Researcher: The target is holo-[acyl-carrier-protein] synthase: MLGLGHDVVDVPAFAKQLNEPGTRMRNLFSMREIWQTAQRSQLKHDDEAVHLAARWAGKEAFLKAWCAAISRHAKDGAEVAYPYTLDNFPWVRIEILDDSHGVPRVILSSEVQRKVQQSLGLPLDPVCQSYDISISISHDGPIASAVVMLEI

The starting binder is a nanobody: QVQLQESGGGLVQAGGSLRLSCTASGRTSSIIYRGWFRQAPGKDREFVAAINVRSGLTDNAGSVKGRFTISRDNAKNTVYLQMNSLKPEDTAVYYCAALARISPGSTNLKEYWGQGTQVTVSS

A model of the two together, with the target as the first chain:
């Protein structure tokens, strides 16, 4: 089973929206993600908006990869339903976090992990995840880009 | 410009409870987020919990969800970490942290750390 997703974020536009009075864009990120972006920005001496944009690209790429996997699963004759609508998608529960070596990872809450397993007809095992999630993120100039792959 | 002081660490048996405190001084009005991190011997420092001091919204690491609770007392510039159902795996140095605005007009944040307090959970 394979789902592939890619997203590109215009960093200047993202930064403008992030800084508008009354914005709710920071609510799309966990406090853990906000903390890592502040740490990264200080280390690299750049704007936090760059690092939040990169994580947003990661979240959107994950959604696209998941939707592609659901669509492929349904074409194999399986009956599946989309677990979320656009209005209730749990962006905060799909975290894009760096490990200790600075390598980005997709970290799902246990509820979202269960929804992925159910939507793809995979075993519900809270200890052993029966699929892998890979992510790669790049930022250059005004563009942040992320690729996410779901595989069994 | 922001100073953080932890207290409340110590030795406790598995299944027990502790409450950590962290008091902030200096430019405390610039603080947006307060949090707790921990570092076990030989491991990297990891996120435990955070609170937005203005909204009161909280976030916890999955490994401590349901057992640890972060709370605030804004009048005292203090945040707390209530740690219940402690396990030997919770043994670590616990650090208080804050994210504060760099300047009044900035949306960028600067990170401040306390000195850490040891929590040891015996079996």
């Amino acid at each position: 089973m394979l789902g592939l997703g890619h997203d590109v974020v215009d960093v200047p536009a993202f930064a403008k929206q992030l800084n508008e009075p009354g914005t709710r864009m920071r609510n799309l990120f966990s406090m853990r993600e906000i903390w890592q972006t502040a740490q990264r920005s200080q280390l690299k001496h750049d704007d936090e908006a760059v690092h939040l944009a990169a994580r947003w690209a990661g979240k959107e790429a994950f959604l696209k990869a998941w939707c592609a996997a659901i669509s492929r699963h349904a074409k194999d004759g399986a009956e599946v339903a989309y677990p979320y609508t656009l209005d209730n998608f749990p962006w905060v529960r799909i975290e894009i976090l760096d490990d200790s070596h600075g390598v980005p990872r997709v970290i799902l809450s246990s509820e979202v992990q269960r929804k992925v397993q159910q939507s793809l007809g995979l075993p519900l095992d809270p200890v052993c995840q029966s699929y892998d999630i890979s992510i790669s993120i790049s930022h250059d100039g005004p563009i942040a880009s992320a690729v996410v792959m779901l595989e069994i | 410009q922001v100073q953080l002081q932890e207290s409340g660490g110590g030795l406790v048996q598995a299944g027990g409870s502790l409450r950590l405190s962290c008091t902030a001084s200096g430019r405390t009005s610039s603080i947006i987020y307060r949090g707790w991190f921990r570092q076990a011997p030989g491991k990297d420092r990891e996120f435990v919990a955070a609170i937005n001091v203005r909204s009161g919204l909280t976030d916890n690491a999955g490994s401590v969800k349901g057992r640890f609770t972060i709370s605030r007392d804004n009048a005292k510039n203090t945040v707390y970490l209530q740690m219940n159902s402690l396990k030997p795996e919770d043994t670590a140095v616990y650090y208080c942290a804050a994210l504060a605005r760099i300047s009044p007009g900035s949306t960028n944040l600067k990170e401040y750390w306390g000195q850490g307090t040891q929590v040891t959970v015996s079996s």

Modeller: Nothing here has been made or measured; all structures and binding effects are predictions.

Researcher: The first step is Glu111Asn in CDR3, numbering sequentially along each chain. The glutamate hydrogen-bonds to target Trp35 and Gln39 and rests against Gln39. Does this mutation enhance binding?

Modeller: No, predicted binding is essentially unaltered, so the starting sequence remains the working design. Asparagine loses Gln39 but keeps the bond to Trp35, suggesting that the Gln39 contact is dispensable.

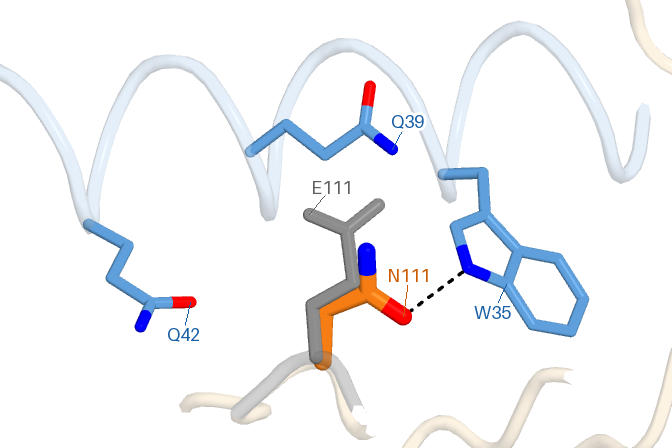
Glu111Asn, with the old side chain gray, the new one orange, and target Trp35, Gln39 and Gln42 blue. The close-ups each come from a single predicted structure, whose polar contacts are dashed; a bond that most other predictions lack is treated as absent in the text.

Researcher: In CDR1, Arg34 only grazes target Trp35. Is Arg34Lys affinity-enhancing, affinity-reducing or neutral?

Modeller: Neutral in the prediction, so arginine stays. Lysine grazes the same residue, and exchanging positive side chains at such a marginal contact probably changes little.

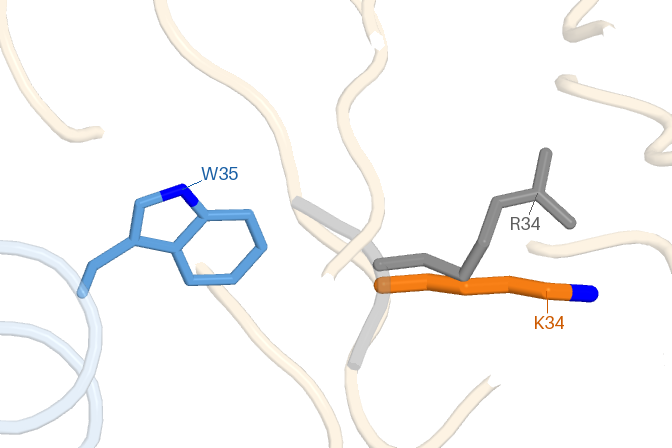
Arg34Lys beside target Trp35.

Researcher: I'm deciding whether to order Thr107Tyr in CDR3, where threonine hydrogen-bonds to target Asn19. Does it bind better or worse than the working design?

Modeller: Better; predicted binding improves, and the mutation is carried forward. Tyrosine lies against target Leu18, Asn19, Asp47 and Ala49, hydrogen-bonds to Asp47, and bonds through its backbone to Arg26. Its ring probably covers surface that threonine cannot reach while still offering a polar group.

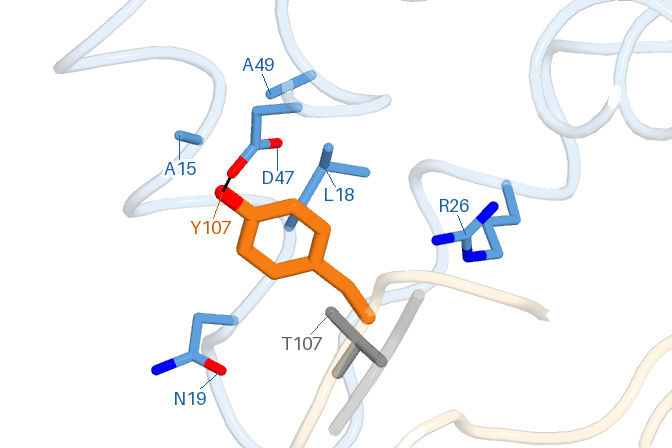
Thr107Tyr among target Ala15, Leu18, Asn19, Arg26, Asp47 and Ala49.

Researcher: Leu99 in CDR3 sits against Trp35 and Ala38 on a target helix. Does Leu99Arg enhance binding?

Modeller: No, it greatly reduces predicted binding, and leucine stays. The variant cannot be placed reliably, so its contacts are unknown. A long, charged side chain plausibly suits this hydrophobic patch poorly.

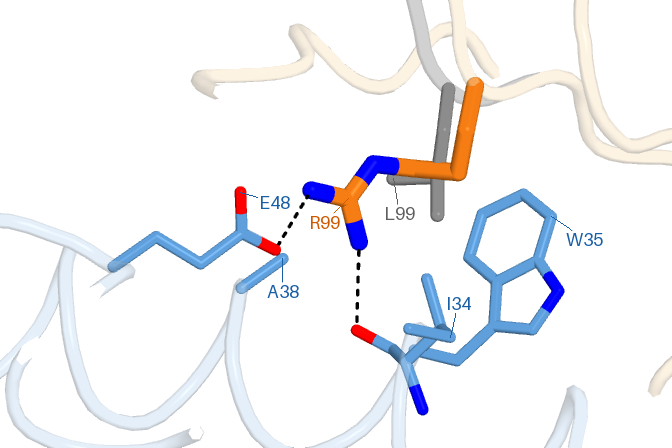
Leu99Arg with target Ile34, Trp35, Ala38 and Glu48.

Researcher: How would you classify Leu99Ile, at that same contact with target Trp35 and Ala38?

Modeller: Strongly affinity-reducing, as modelled, so it is dropped. Again no dependable binding arrangement emerges. Since isoleucine is also hydrophobic, I infer that shape matters: it branches nearer the backbone and may not fit where leucine does.

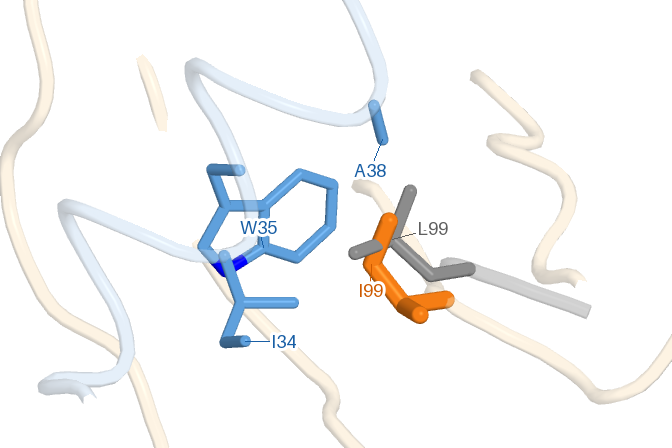
Leu99Ile with target Ile34, Trp35 and Ala38.

Researcher: Tyr33 in CDR1 leans on target Met31, Ile34 and Trp35. Would Tyr33Pro bind better or worse?

Modeller: Much worse; computed binding drops, and the working design stands. Proline still meets Met31 and Trp35 but loses Ile34. Binder Asn52 gains contact with target Met31, while binder Arg101 nears the similarly charged target Arg26. Proline's constrained backbone may distort the loop, so the missing ring need not be the cause.

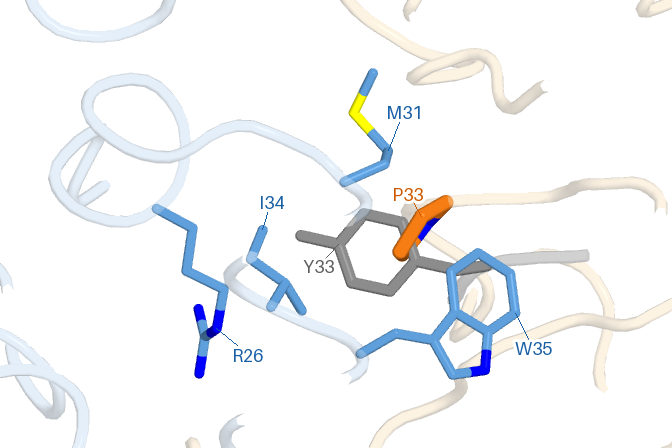
Tyr33Pro with target Arg26, Met31, Ile34 and Trp35.

Researcher: Leu109 in CDR3 rests on target Glu48, and its backbone hydrogen-bonds to target Gln42 and Glu48. Does Leu109Asn enhance binding?

Modeller: No, expected binding is about the same, and the mutation is not kept. Asparagine retains the backbone bond to Glu48 and adds a side-chain bond, but gives up the packing and the Gln42 bond. These changes may cancel out.

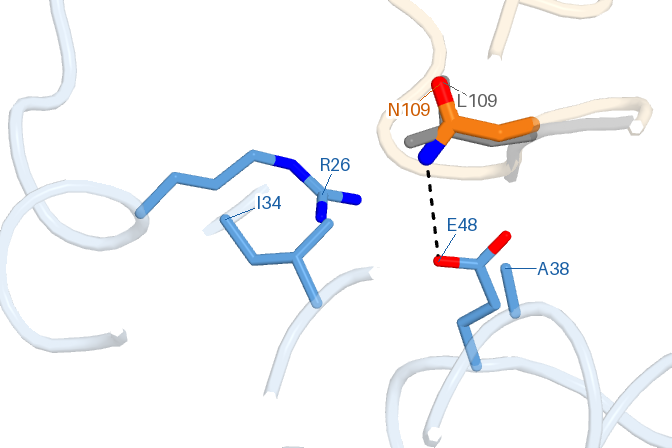
Leu109Asn with target Arg26, Ile34, Ala38 and Glu48.

Researcher: This step pairs Tyr33Gly in CDR1 with Lys110Asn in CDR3. The tyrosine contacts target Met31, Ile34 and Trp35, while the lysine just brushes target Gln42. How would you classify the pair?

Modeller: Affinity-enhancing in the prediction, and both join the working design. Gly33 hardly reaches Met31 and Trp35, and Asn110 still only brushes Gln42. Binder Asn52 now lies against Met31, while binder Asp59 trades its packing there for a salt bridge to target Arg93. Binder Leu99 loses target Ala38. Removing the ring may let CDR2 settle differently, but neither mutation appears alone, so neither can take the credit.

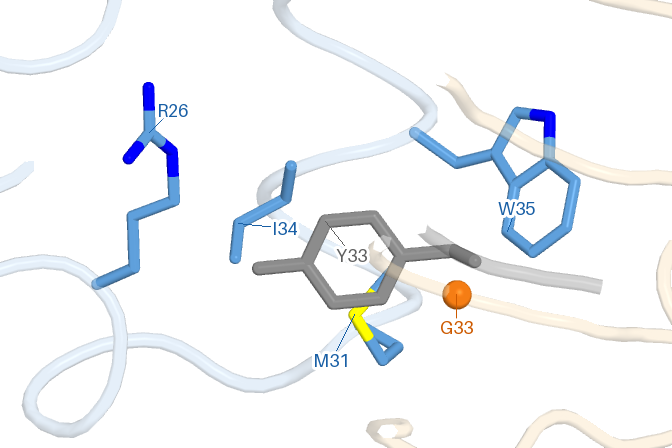
Tyr33Gly with target Arg26, Met31, Ile34 and Trp35.

Researcher: Glu111 in CDR3 now both packs against and hydrogen-bonds to target Trp35 and Gln39. If I order Glu111Val, should I expect better or worse binding?

Modeller: Far worse, by prediction, so glutamate stays. Valine touches target Trp35, Ala38 and Gln42, but its side chain cannot hydrogen-bond. The tolerated asparagine keeps the bond to Trp35, which suggests that the tryptophan's ring NH needs a partner.

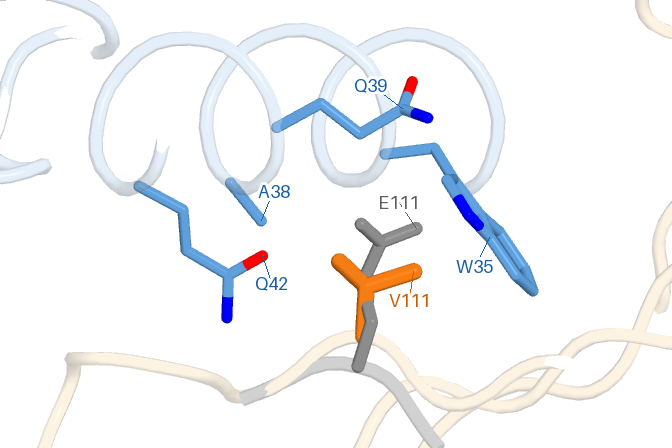
Glu111Val with target Trp35, Ala38, Gln39 and Gln42.

Researcher: Take Thr58Asp in CDR2 with Leu109Arg in CDR3. The threonine skims target Arg93; the leucine sits against target Ala38 and Glu48, with a backbone bond to Glu48. Does the pair enhance binding?

Modeller: No, it sharply reduces modelled binding, and neither is kept. Asp58 still only skims Arg93. Arg109 keeps Ala38 and forms a salt bridge with Glu48, but approaches the positive target Arg26. The salt bridge from binder Asp59 to Arg93 disappears, as does packing of binder Asn52 on target Met31 and binder Leu99 on target Ile34. Repulsion from Arg26 or an extra acid beside Asp59 could be responsible; this step cannot separate them.

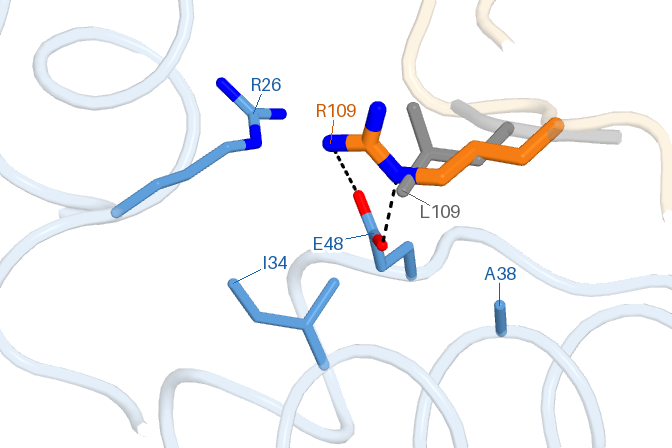
Leu109Arg with target Arg26, Ile34, Ala38 and Glu48.

Researcher: How would you classify Leu109His, replacing that same leucine against target Ala38 and Glu48?

Modeller: Affinity-enhancing, as computed, and it enters the working design. Histidine hydrogen-bonds to Glu48 through both backbone and side chain while also lying against it. That combination may be the advantage, since asparagine offers the bonds without the packing. Elsewhere, binder Ile32 gains target Met31 and binder Asp59 gains target Arg32, although binder Tyr107 loses its backbone bond to target Arg26.

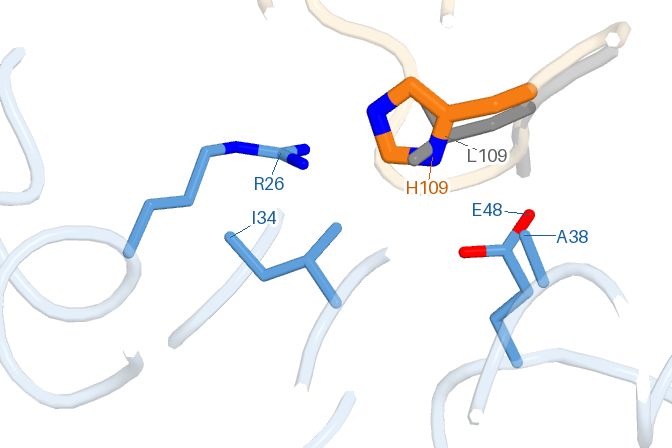
Leu109His with target Arg26, Ile34, Ala38 and Glu48.

Researcher: Consider Tyr107Arg with His109Leu, both in CDR3. The tyrosine covers target Leu18, Asn19, Asp47 and Ala49 and bonds to Asp47, while the histidine holds target Glu48. Does this variant bind better or worse?

Modeller: Worse; predicted binding drops, and both are set aside. Arg107 forms a salt bridge with Asp47 and bonds to target Asn19 and Arg26, but leaves Leu18 and Ala49. Leu109 meets target Ala38 and Gln42, and both it and binder Asn108 lose Glu48. Undoing the histidine gain probably contributes, so arginine's own effect is uncertain.

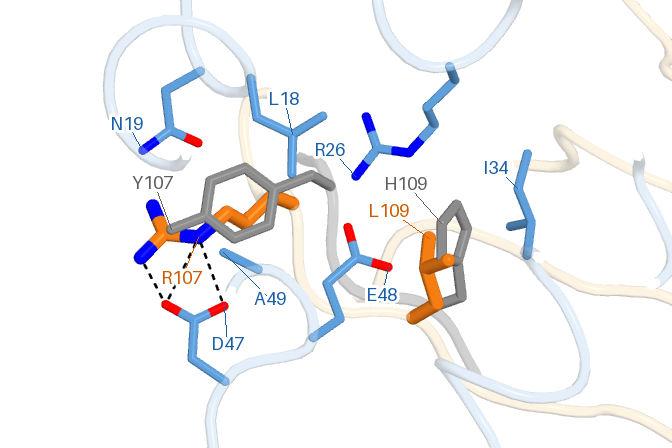
Tyr107Arg and His109Leu with target Leu18, Asn19, Arg26, Ile34, Asp47, Glu48 and Ala49.

Researcher: Leu57 in CDR2 has only glancing contact with target Val92 and Arg93. Does Leu57Gly enhance binding?

Modeller: No, modelled binding is practically unchanged, so leucine remains. Glycine makes no lasting contact with the target, suggesting that this peripheral side chain contributes little.

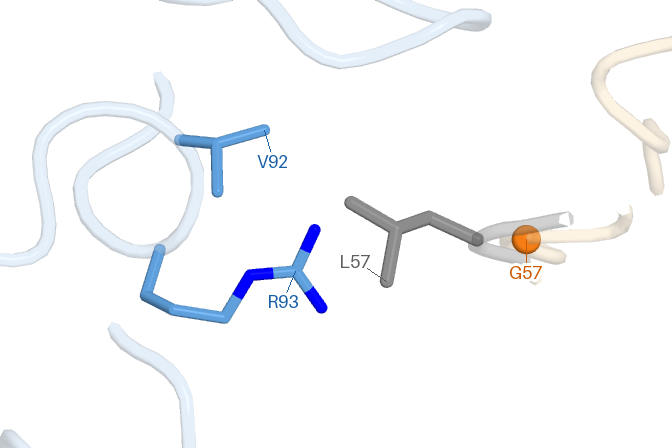
Leu57Gly with target Val92 and Arg93.

Researcher: How would you classify Glu111Trp, replacing the CDR3 glutamate that bonds to and rests against target Trp35 and Gln39?

Modeller: Strongly affinity-reducing in the prediction, so it is not adopted. The new ring touches both residues and hydrogen-bonds to target Gln42, but the original bonds are gone. Binder Asp59 also loses target Arg32. As with valine, packing seems unable to replace the bond to Trp35.

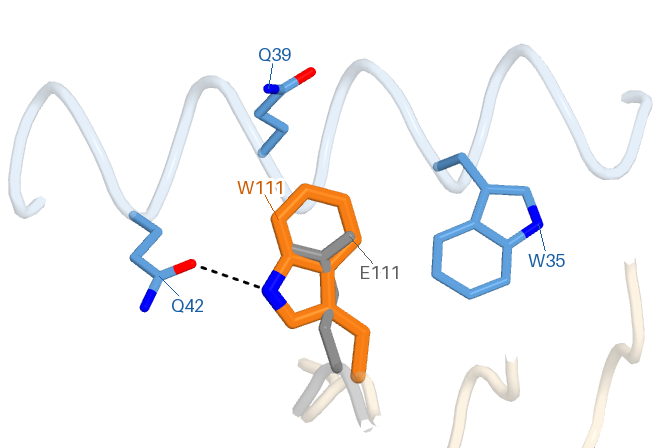
Glu111Trp with target Trp35, Gln39 and Gln42.

Researcher: Suppose I order Ile51Pro in CDR2 with Leu99Ile in CDR3. Ile51 scarcely meets target Met31, while Leu99 nestles against target Ile34, Trp35 and Ala38. Is binding better or worse?

Modeller: Much worse, as predicted, and the working design is unchanged. There is no trustworthy pose, so contacts cannot explain the result. Leu99Ile alone is already damaging in an earlier design and may suffice here; proline's share is unknown.

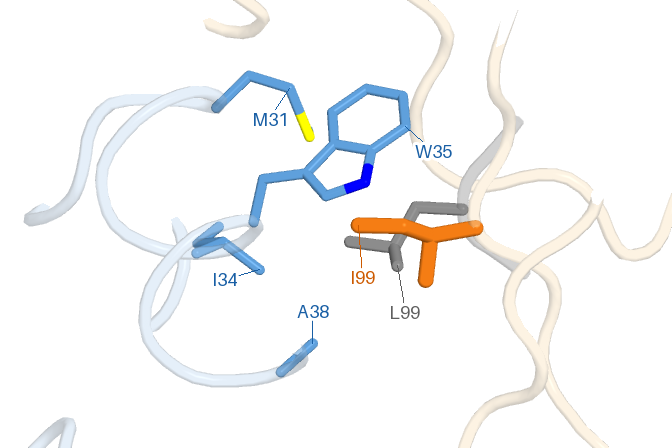
Leu99Ile, with the variant laid onto the earlier design's pose, beside target Met31, Ile34, Trp35 and Ala38.

Researcher: Which design is best overall?

Modeller: The one carrying Tyr33Gly, Thr107Tyr, Leu109His and Lys110Asn. It is predicted to bind far better than the start, with a confidently modelled interface.

Its sequence is: QVQLQESGGGLVQAGGSLRLSCTASGRTSSIIGRGWFRQAPGKDREFVAAINVRSGLTDNAGSVKGRFTISRDNAKNTVYLQMNSLKPEDTAVYYCAALARISPGSYNHNEYWGQGTQVTVSS

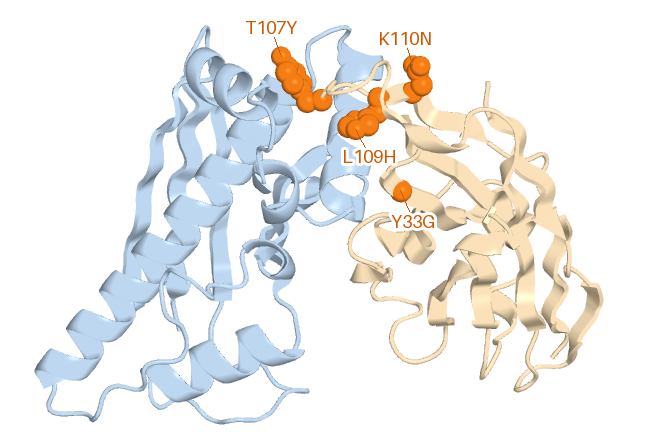
The whole final complex, with the target pale blue, the binder pale orange, and side chains that differ from the start as orange spheres.

Researcher: What does this target want from a binder?

Modeller: The predictions favor close packing along the target helix bearing Met31, Ile34, Trp35 and Ala38. Binder Phe37, Ala50, Ala97 and Leu99 surround Trp35, and position 99 appears to need leucine's shape. Binder position 111 seems to need a hydrogen-bond acceptor for Trp35, such as glutamate or asparagine.

Around target Asp47 and Glu48, they favor rings that both pack and hydrogen-bond: tyrosine at binder position 107 and histidine at 109. Binder Asp59 links to target Met31, Arg32 and Arg93, though its importance is inferred from contacts alone. Binder Gly33 and Asn110 are favored as a pair, while the swaps at 34 and 57 make little difference.

In the binder, the predictions argue against proline at 33, arginine or isoleucine at 99, and valine or tryptophan at 111. They also disfavor Thr58Asp with Leu109Arg, and Tyr107Arg with His109Leu, where a new salt bridge comes alongside the loss of existing contacts.